Interviewer: The target is a Barstar family protein from Betaproteobacteria: MSAMSQKLQKLLAEPRFAGIYHLPHSDRKALKQATQALRYGWLQADLEGLREIAPALAKLGGDLRLPDWYGANYDALADCLTDLAWNDAPGYVLLVAGADALHAHDETAFATLNEVFAQVVDHWREAGVPFWVFYDLRADGLATLPTLAAG

The starting design is a 78-residue minibinder: NELYQPFNPDILEDLLRFFAADDGDEPLTLHIAFRKSEAAQVRAAVDAVADSVLRVEYRPDPDSDKAEITVEIRPAGQ

In silico complex, binder last:
Amino acid sequence: MSAMSQKLQKLLAEPRFAGIYHLPHSDRKALKQATQALRYGWLQADLEGLREIAPALAKLGGDLRLPDWYGANYDALADCLTDLAWNDAPGYVLLVAGADALHAHDETAFATLNEVFAQVVDHWREAGVPFWVFYDLRADGLATLPTLAAG
Amino acid sequence: NELYQPFNPDILEDLLRFFAADDGDEPLTLHIAFRKSEAAQVRAAVDAVADSVLRVEYRPDPDSDKAEITVEIRPAGQ
Repeated sequence: MSAMSQKLQKLLAEPRFAGIYHLPHSDRKALKQATQALRYGWLQADLEGLREIAPALAKLGGDLRLPDWYGANYDALADCLTDLAWNDAPGYVLLVAGADALHAHDETAFATLNEVFAQVVDHWREAGVPFWVFYDLRADGLATLPTLAAG
Repeated sequence: NELYQPFNPDILEDLLRFFAADDGDEPLTLHIAFRKSEAAQVRAAVDAVADSVLRVEYRPDPDSDKAEITVEIRPAGQ
């Protein structure tokens, strides 16, 4: 286990820090190793080359193995990710790779996607379960973060 | 060994304190992207752990309202 995997394991074990983060591409293996060490559910999707939200939502359904009732829209994504009955775990890590084309081409759709992920994170936090989302790109900190200034 | 944290002012200070309290031997580098209007909140969070900070680099984007800060933190374990 690398030093980075050990640091990620300590971080992931702190539910209060669950949220949406960026991770350098070179650290993706360490993230998976830390997730597996905690016996958290590992969810991975690759949006590389996708510029539009509709194919991105479809790719998320396939890559995350969402149930057949997933209708490839924001509400369905939120519903599936807040239900995870088929993947019961004490915590979850979602890696979304290759989102830079979507982010660059349709910033509003990307922001809405992150609002959905933030809703999912908050849902699981209320249940005492950490749900982590990692991108391999830099995010706009204002448009996509579900944070209250007071706390 | 880099983590990027989307801006979250309520969690940023606690996250920096968490890394400053880490009992590891090696510094951790955090990259924090934010809007320039949020700079005061970011600086307040970094200032809260100033004794553990080895390096701070502020990189505003001259063509947008965006900025990035890099913070290198020495953990307590040294």

Where do they meet?

Designer: On a mostly helical stretch of the target. Binder Ile11, Asp14, Leu15 and Phe18 gather around target Phe17, while binder Phe18 and Phe19 cover target Leu11. Binder Asp22 and Asp23 form salt bridges with nearby target lysines. All structures and binding effects here are computed estimates, untested by experiment. Each mutant is compared with the parent, the best design so far.

Interviewer: Binder Ala50, in the second helix, has no steady target contact. What is the expected affinity change for Ala50Gly?

Designer: A decrease. Glycine makes no contact either, though the binder shifts position. Contacts don't explain the loss; flexible glycine may destabilize the helix.

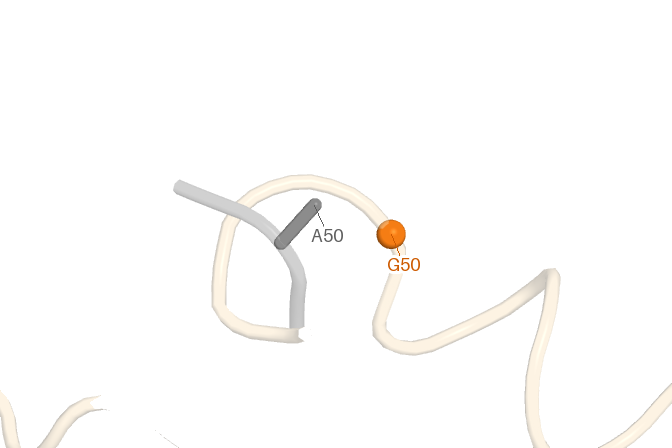
Ala50Gly, with the old side chain gray and the new orange; target residues, blue in close-ups, are too distant to appear. Dashes in these pictures mark polar contacts in a single prediction; only those that persist from model to model count as bonds in the text.

Interviewer: Pro6, in the binder's first strand, grazes target Leu145. Is Pro6Glu a good or bad idea?

Designer: Neither, really. Predicted binding holds steady, and the parent stays. The binder shifts, with Glu6 brushing target Ile20 and binder Glu68 meeting target Leu145, apparently an even trade.

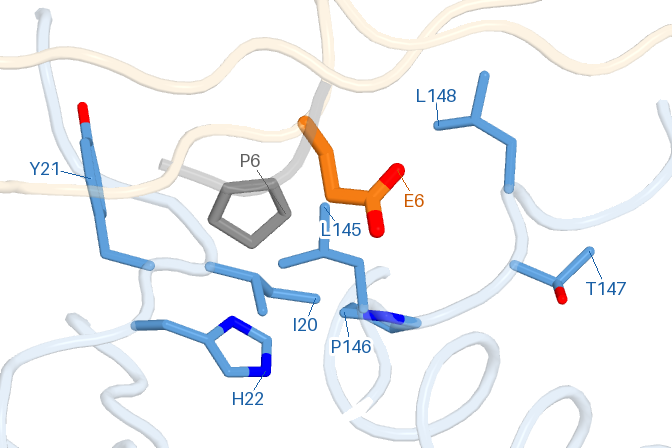
Pro6Glu, with target residues including Ile20, His22 and Leu145.

Interviewer: Binder loop residue Asp23 pairs with target Lys10. Will the target be bound less tightly after Asp23Ile?

Designer: Yes, far less tightly in the prediction. Isoleucine meets target Met4 in a shifted pose. Binder Asp22 also loses its bridge to target Lys10, and binder Phe18 leaves target Glu14. The acidic loop probably helps position the binder.

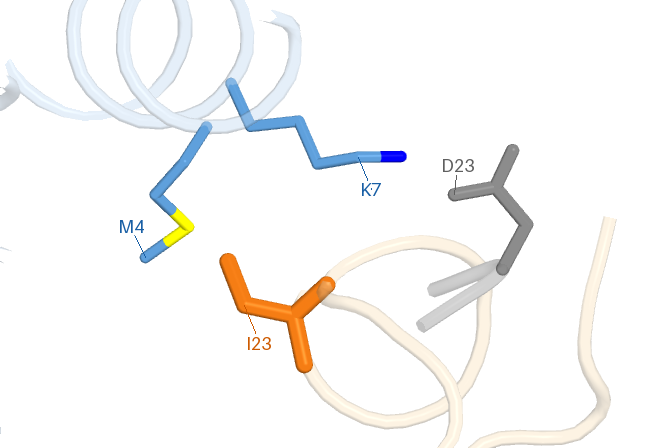
Asp23Ile near target Met4 and Lys7, with the old binder superimposed on the new pose.

Interviewer: On the binder's strands, Leu28 skims target Lys7, Lys66 skims target Glu107, and Arg35 has no steady partner. After Leu28Lys, Arg35Glu and Lys66Gly, how well does it bind?

Designer: Far less well, by prediction, and no reliable bound arrangement emerges. Repulsion from target Lys7 or a strand loosened by glycine could contribute, but the edits can't be separated.

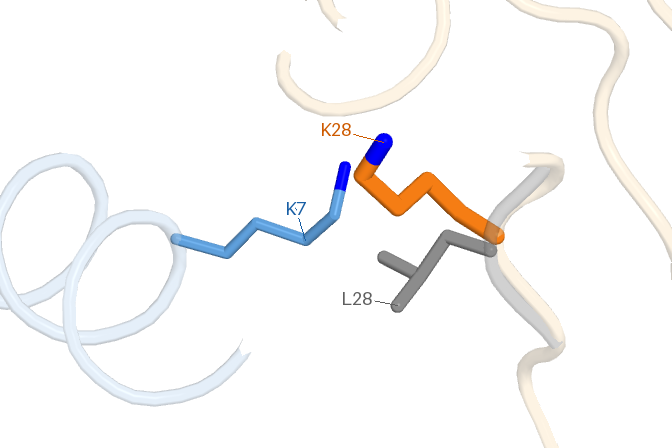
Leu28Lys beside target Lys7, with the mutant superimposed on the parent's pose.

Interviewer: Phe19, in the binder's first helix, rests against target Leu11. Would binding suffer with Phe19Ser?

Designer: Yes, it is expected to. Serine makes no lasting contact, and the pose moves. It is probably too small and polar to cover that leucine.

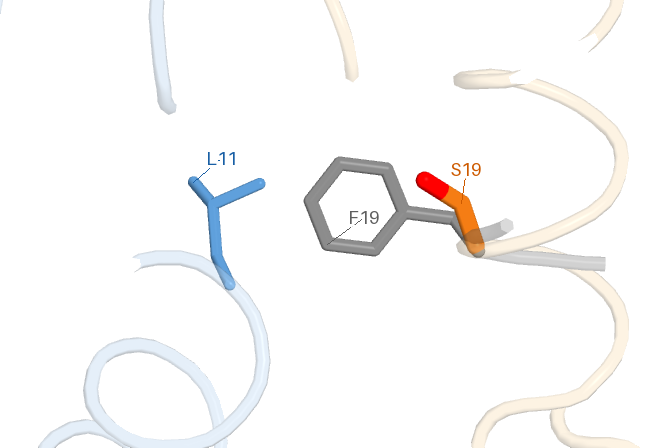
Phe19Ser with target Leu11.

Interviewer: Leu15, in the same helix, lies against target Phe17. Should I prioritize Leu15Asn?

Designer: No, predicted binding falls sharply, and the binder's placement becomes uncertain. Burying a polar amide in this hydrophobic patch is probably costly, since it must give up hydrogen bonds to water.

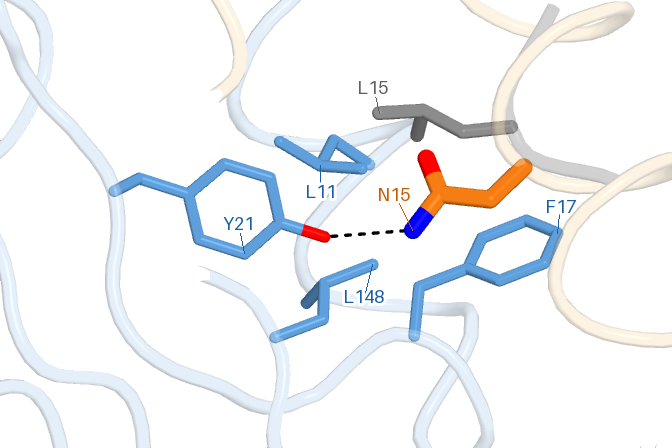
Leu15Asn with target Leu11, Phe17, Tyr21 and Leu148.

Interviewer: Glu68, in the binder's fourth strand, has no stable contact. What affinity change is expected for Glu68Ile?

Designer: An increase, making this the new parent. Isoleucine nestles against target Leu142 and Ala143. As the pose adjusts, binder Leu3 reaches target Tyr21, and binder Tyr4 reaches target Leu137 and Leu142. Replacing a charge with a hydrophobic group likely lets the strands settle against this nonpolar surface.

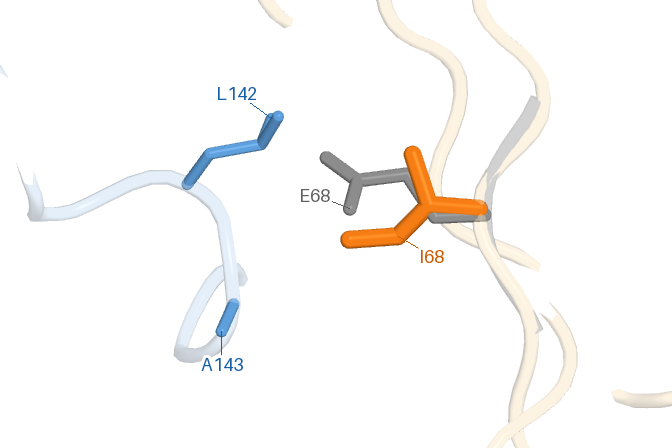
Glu68Ile near target Leu142 and Ala143, with the old binder superimposed on the new pose.

Interviewer: Binder Tyr4 now shares a backbone hydrogen bond with target His22 and touches target Pro24, Leu137, Leu142 and Leu145. Binder Phe18 contacts target Lys10, Leu11, Glu14 and Phe17, and binder Lys66 meets target Thr147. Are Tyr4Phe, Phe18Tyr and Lys66Gly together a good idea?

Designer: A bad one; modeled binding drops steeply. Phe4 lacks the backbone bond and sits against target Ile20, His22, Tyr135 and Ala143. Tyr18 hydrogen-bonds to the backbone of target Lys10, but Gly66 has no partner, and binder Leu3, Pro6 and Asn8 lose contacts. The first strand seems displaced, though no single edit can be blamed.

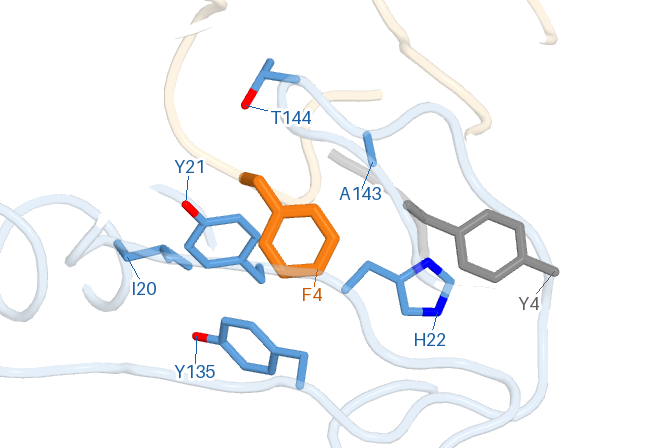
Tyr4Phe near target Ile20, His22, Tyr135 and Ala143, with the old binder superimposed on the new pose.

Interviewer: In the parent, Tyr4 has that backbone bond, Pro6 touches target Thr147 and Leu148, and second-strand Ala33 touches target Leu145. Will binding be looser after Tyr4Trp, Pro6Glu and Ala33Leu?

Designer: No, it is predicted to be tighter, and all three carry forward. Trp4 keeps the bond to target His22. Glu6 adds a backbone bond with target Ile20 and hydrogen bonds to target His22 and Asn114, while Leu33 only brushes that histidine. The shifted pose sacrifices some contacts, including binder Ile68 with target Leu142. Longer strand pairing may explain the gain, but the credit belongs to the combination, since Pro6Glu alone was neutral in the starting design.

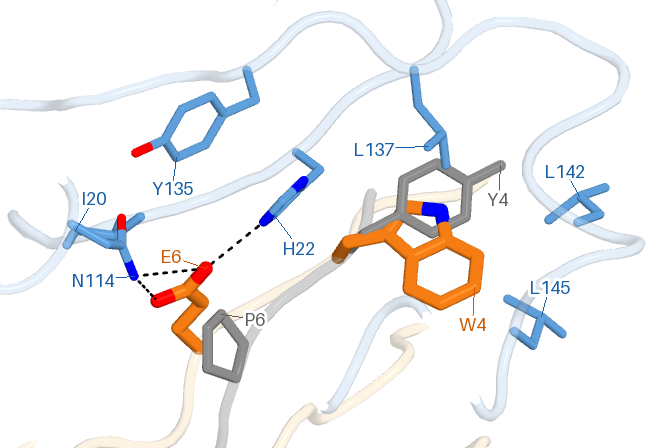
Tyr4Trp and Pro6Glu, with target residues including Ile20, His22, Asn114 and Leu137.

Interviewer: Between Trp4 and Glu6, binder Gln5 leans on target Tyr21. How well does Gln5Ala bind?

Designer: About as well, by prediction, so Gln5 stays. Alanine still touches that tyrosine, and binder Leu33 picks up target Leu148. The glutamine's amide seems dispensable.

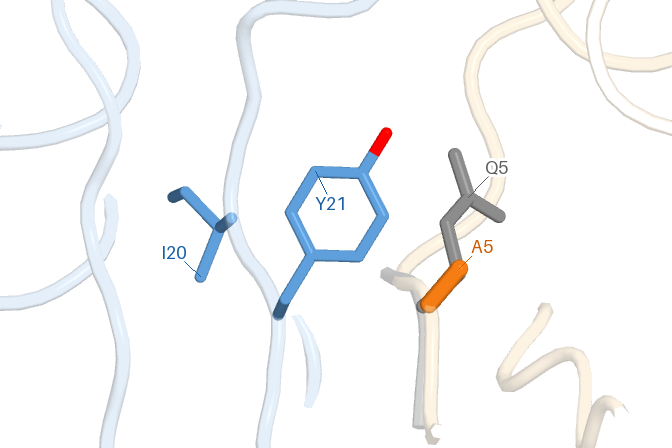
Gln5Ala with target Ile20 and Tyr21.

Interviewer: Binder loop residue Asn8 grazes target Arg125, while binder Phe19 and Lys66 touch target Leu11 and Ala149, respectively. Would binding suffer with Asn8Thr, Phe19Val and Lys66Gln?

Designer: Yes, severely in the model. The binder moves, and none of the new residues holds a contact. Shrinking Phe19 plausibly contributes, as with serine, but the other edits may matter too.

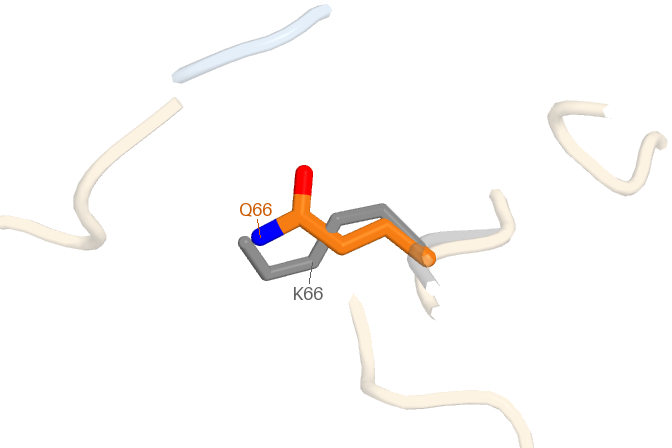
Lys66Gln, with the old binder superimposed on the new pose and no target residue near enough to draw.

Interviewer: Binder Phe18 sits in its patch around target Phe17, loop residue Asp61 skims target Pro146 and Thr147, and Lys66 touches target Ala149. Should I prioritize Phe18Trp with Asp61Tyr and Lys66Trp?

Designer: No, computed binding falls a long way. Trp18 keeps the same partners, but binder Phe19 loses target Leu11. Tyr61 only grazes target Leu142 and Leu145, and Trp66 hardly reaches target Ala149. The larger ring at 18 may crowd its neighbor, though this mutant doesn't isolate that.

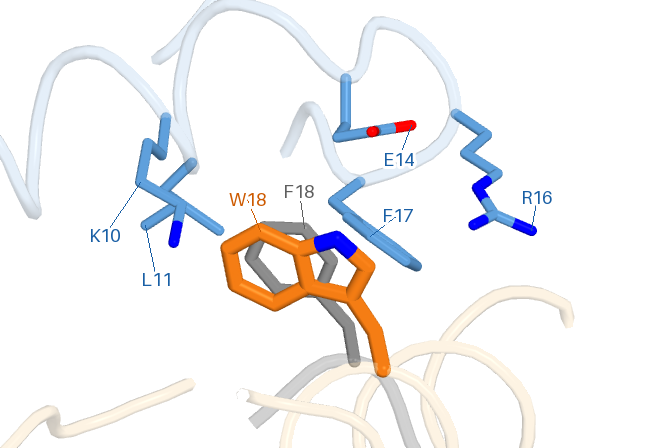
Phe18Trp with target Lys10, Leu11, Glu14, Arg16 and Phe17.

Interviewer: Asp14, in the binder's first helix, touches target Phe17. What affinity change is expected for Asp14Glu?

Designer: None to speak of, so the parent stays. Glutamate keeps that contact and adds a salt bridge to target Arg16. The cost of desolvating and ordering the longer side chain may cancel the benefit.

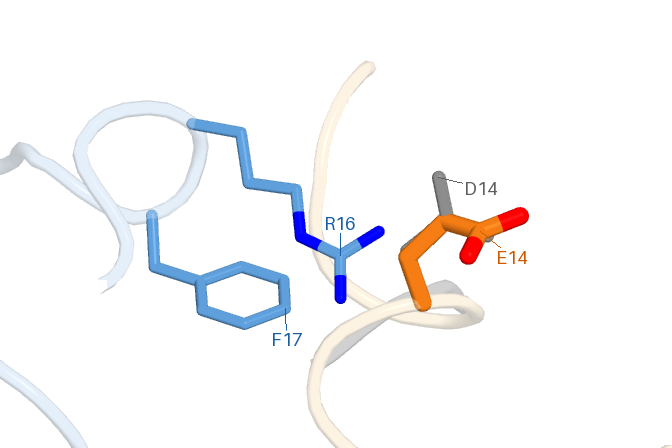
Asp14Glu with target Arg16 and Phe17.

Interviewer: Leu3, in the binder's first strand, rests on target Tyr21. Leu3Val: good idea or bad?

Designer: Bad; predicted binding drops greatly. Valine still touches that tyrosine, so the contacts don't explain it. Perhaps its shorter side chain fills the space less snugly.

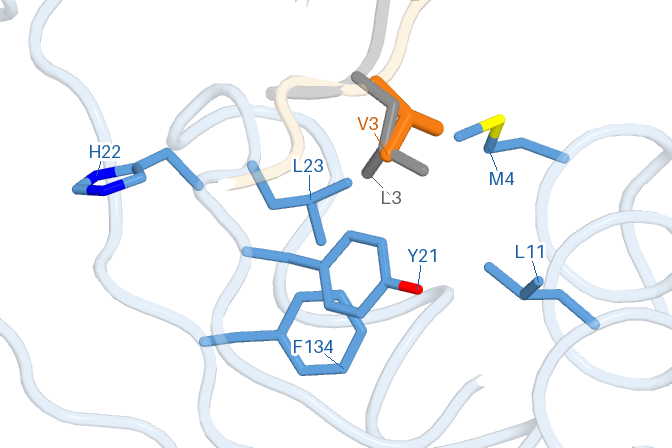
Leu3Val, with target residues including Tyr21, Leu23 and Phe134.

Interviewer: Binder Phe18 spans target Lys10, Leu11, Glu14 and Phe17. Will the target be held less tightly after Phe18Lys?

Designer: Yes, less tightly, according to the model. Lysine forms a salt bridge with target Glu14 and keeps target Phe17, but releases the other two. Binder Phe19 loses its packing, and binder Asp22 and Asp23 lose bridges to target Lys7 and Lys10, respectively. A new charge pair apparently cannot replace the ring's broad coverage.

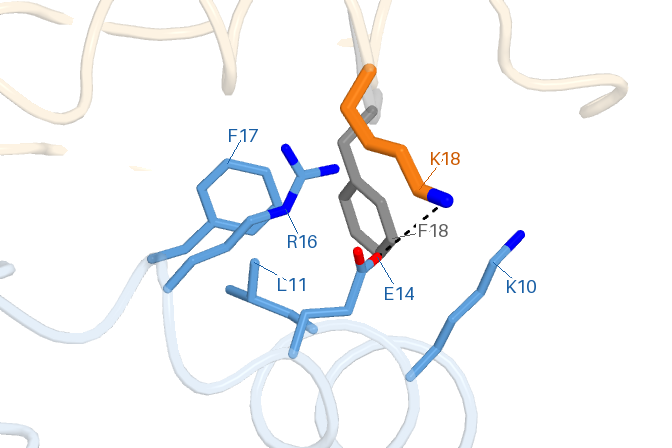
Phe18Lys with target Lys10, Leu11, Glu14, Arg16 and Phe17.

Interviewer: Binder Glu6 hydrogen-bonds with target Ile20, His22 and Asn114. How well does Glu6Phe bind?

Designer: Far less well, the prediction suggests. The ring lies against target Ile20 and His22, but the pose shifts and those bonds vanish, including the backbone one. Packing alone seems a poor substitute for that polar network.

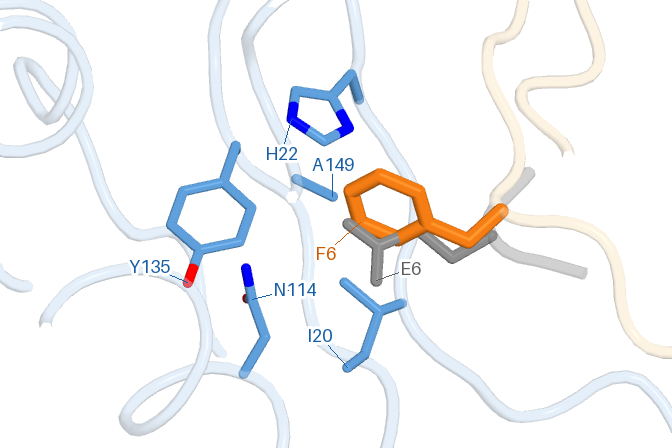
Glu6Phe, with target residues including Ile20, His22 and Asn114.

Interviewer: Leu28, in the binder's second strand, has no steady contact in this parent. Would binding suffer with Leu28Phe?

Designer: No, predicted binding actually improves, and this becomes the parent. Phe28 lies against target Lys7. Binder Leu3 gains target Leu23, while binder Trp4 gives up target Leu145. The ring probably covers the lysine's hydrocarbon stem, leaving its charged tip available to binder Asp22.

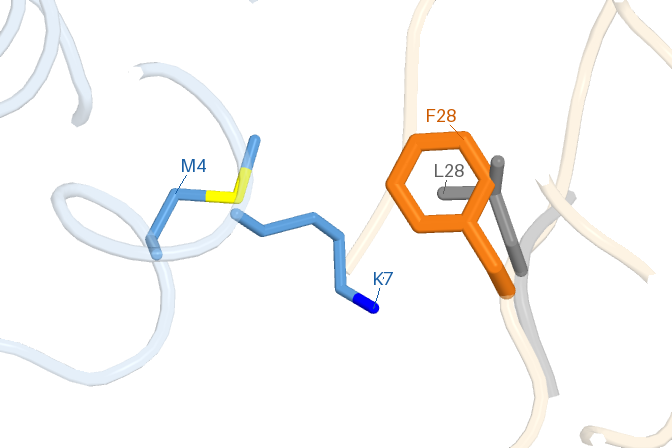
Leu28Phe with target Met4 and Lys7.

Interviewer: Binder Phe18 covers its usual patch, Phe28 meets target Lys7, and Leu33 touches target Pro146. Should I prioritize Phe18Leu combined with the reversions Phe28Leu and Leu33Ala?

Designer: No, expected binding falls sharply. Leu18 retains only target Leu11 and Phe17, Leu28 touches target Met4 and Lys7, and Ala33 skims target Leu145. Despite new contacts from binder Asn1 and Glu26, binder Leu3 loses target Leu23, and binder Glu6 unpairs from target Ile20. Undoing Leu28Phe likely contributes, but each edit's share is unknown.

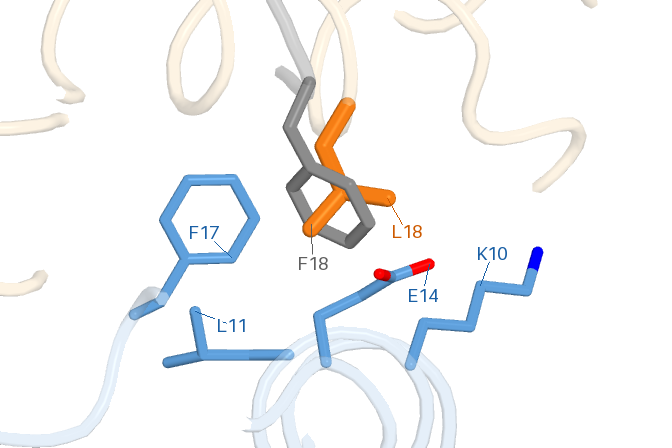
Phe18Leu with target Lys10, Leu11, Glu14 and Phe17.

Interviewer: Which design comes out best?

Designer: The one carrying Tyr4Trp, Pro6Glu, Leu28Phe, Ala33Leu and Glu68Ile. It is predicted to bind far better than the start, with a confidently modeled interface: NELWQEFNPDILEDLLRFFAADDGDEPFTLHILFRKSEAAQVRAAVDAVADSVLRVEYRPDPDSDKAIITVEIRPAGQ

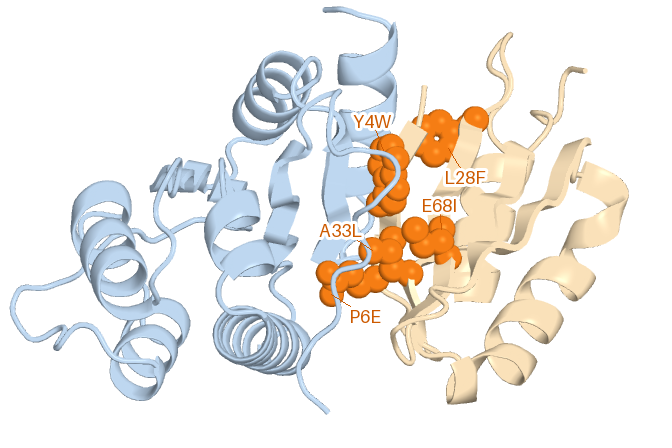
The final complex, with the target pale blue, the binder pale orange and side chains that differ from the start as orange spheres.

Interviewer: What does this target want from a binder?

Designer: The predictions favor two adjoining grips. One is a helix presenting hydrophobic Leu15, Phe18 and Phe19 to the patch around target Leu11 and Phe17. Beside it, binder Asp22 supplies negative charge for target Lys7 and Lys10, and aromatic Phe28 covers target Lys7.

The other is a strand pairing with the backbone of target Ile20 and His22. Here the predictions favor leucine at binder position 3, a large aromatic at 4 against target Pro24, Leu137 and Leu142, and hydrogen-bonding glutamate at 6. They also favor acidic Asp23 and hydrophobic Ile68 in the binder, although neither holds a steady contact in the final model. Binder position 5 tolerates alanine, and 14 tolerates glutamate.

They argue against polar replacements on the helix's hydrophobic face, valine at 3, phenylalanine at 6 and glycine at 50. Every mutant replacing Phe18 or Lys66 also has weaker predicted binding, although Lys66 never changes alone.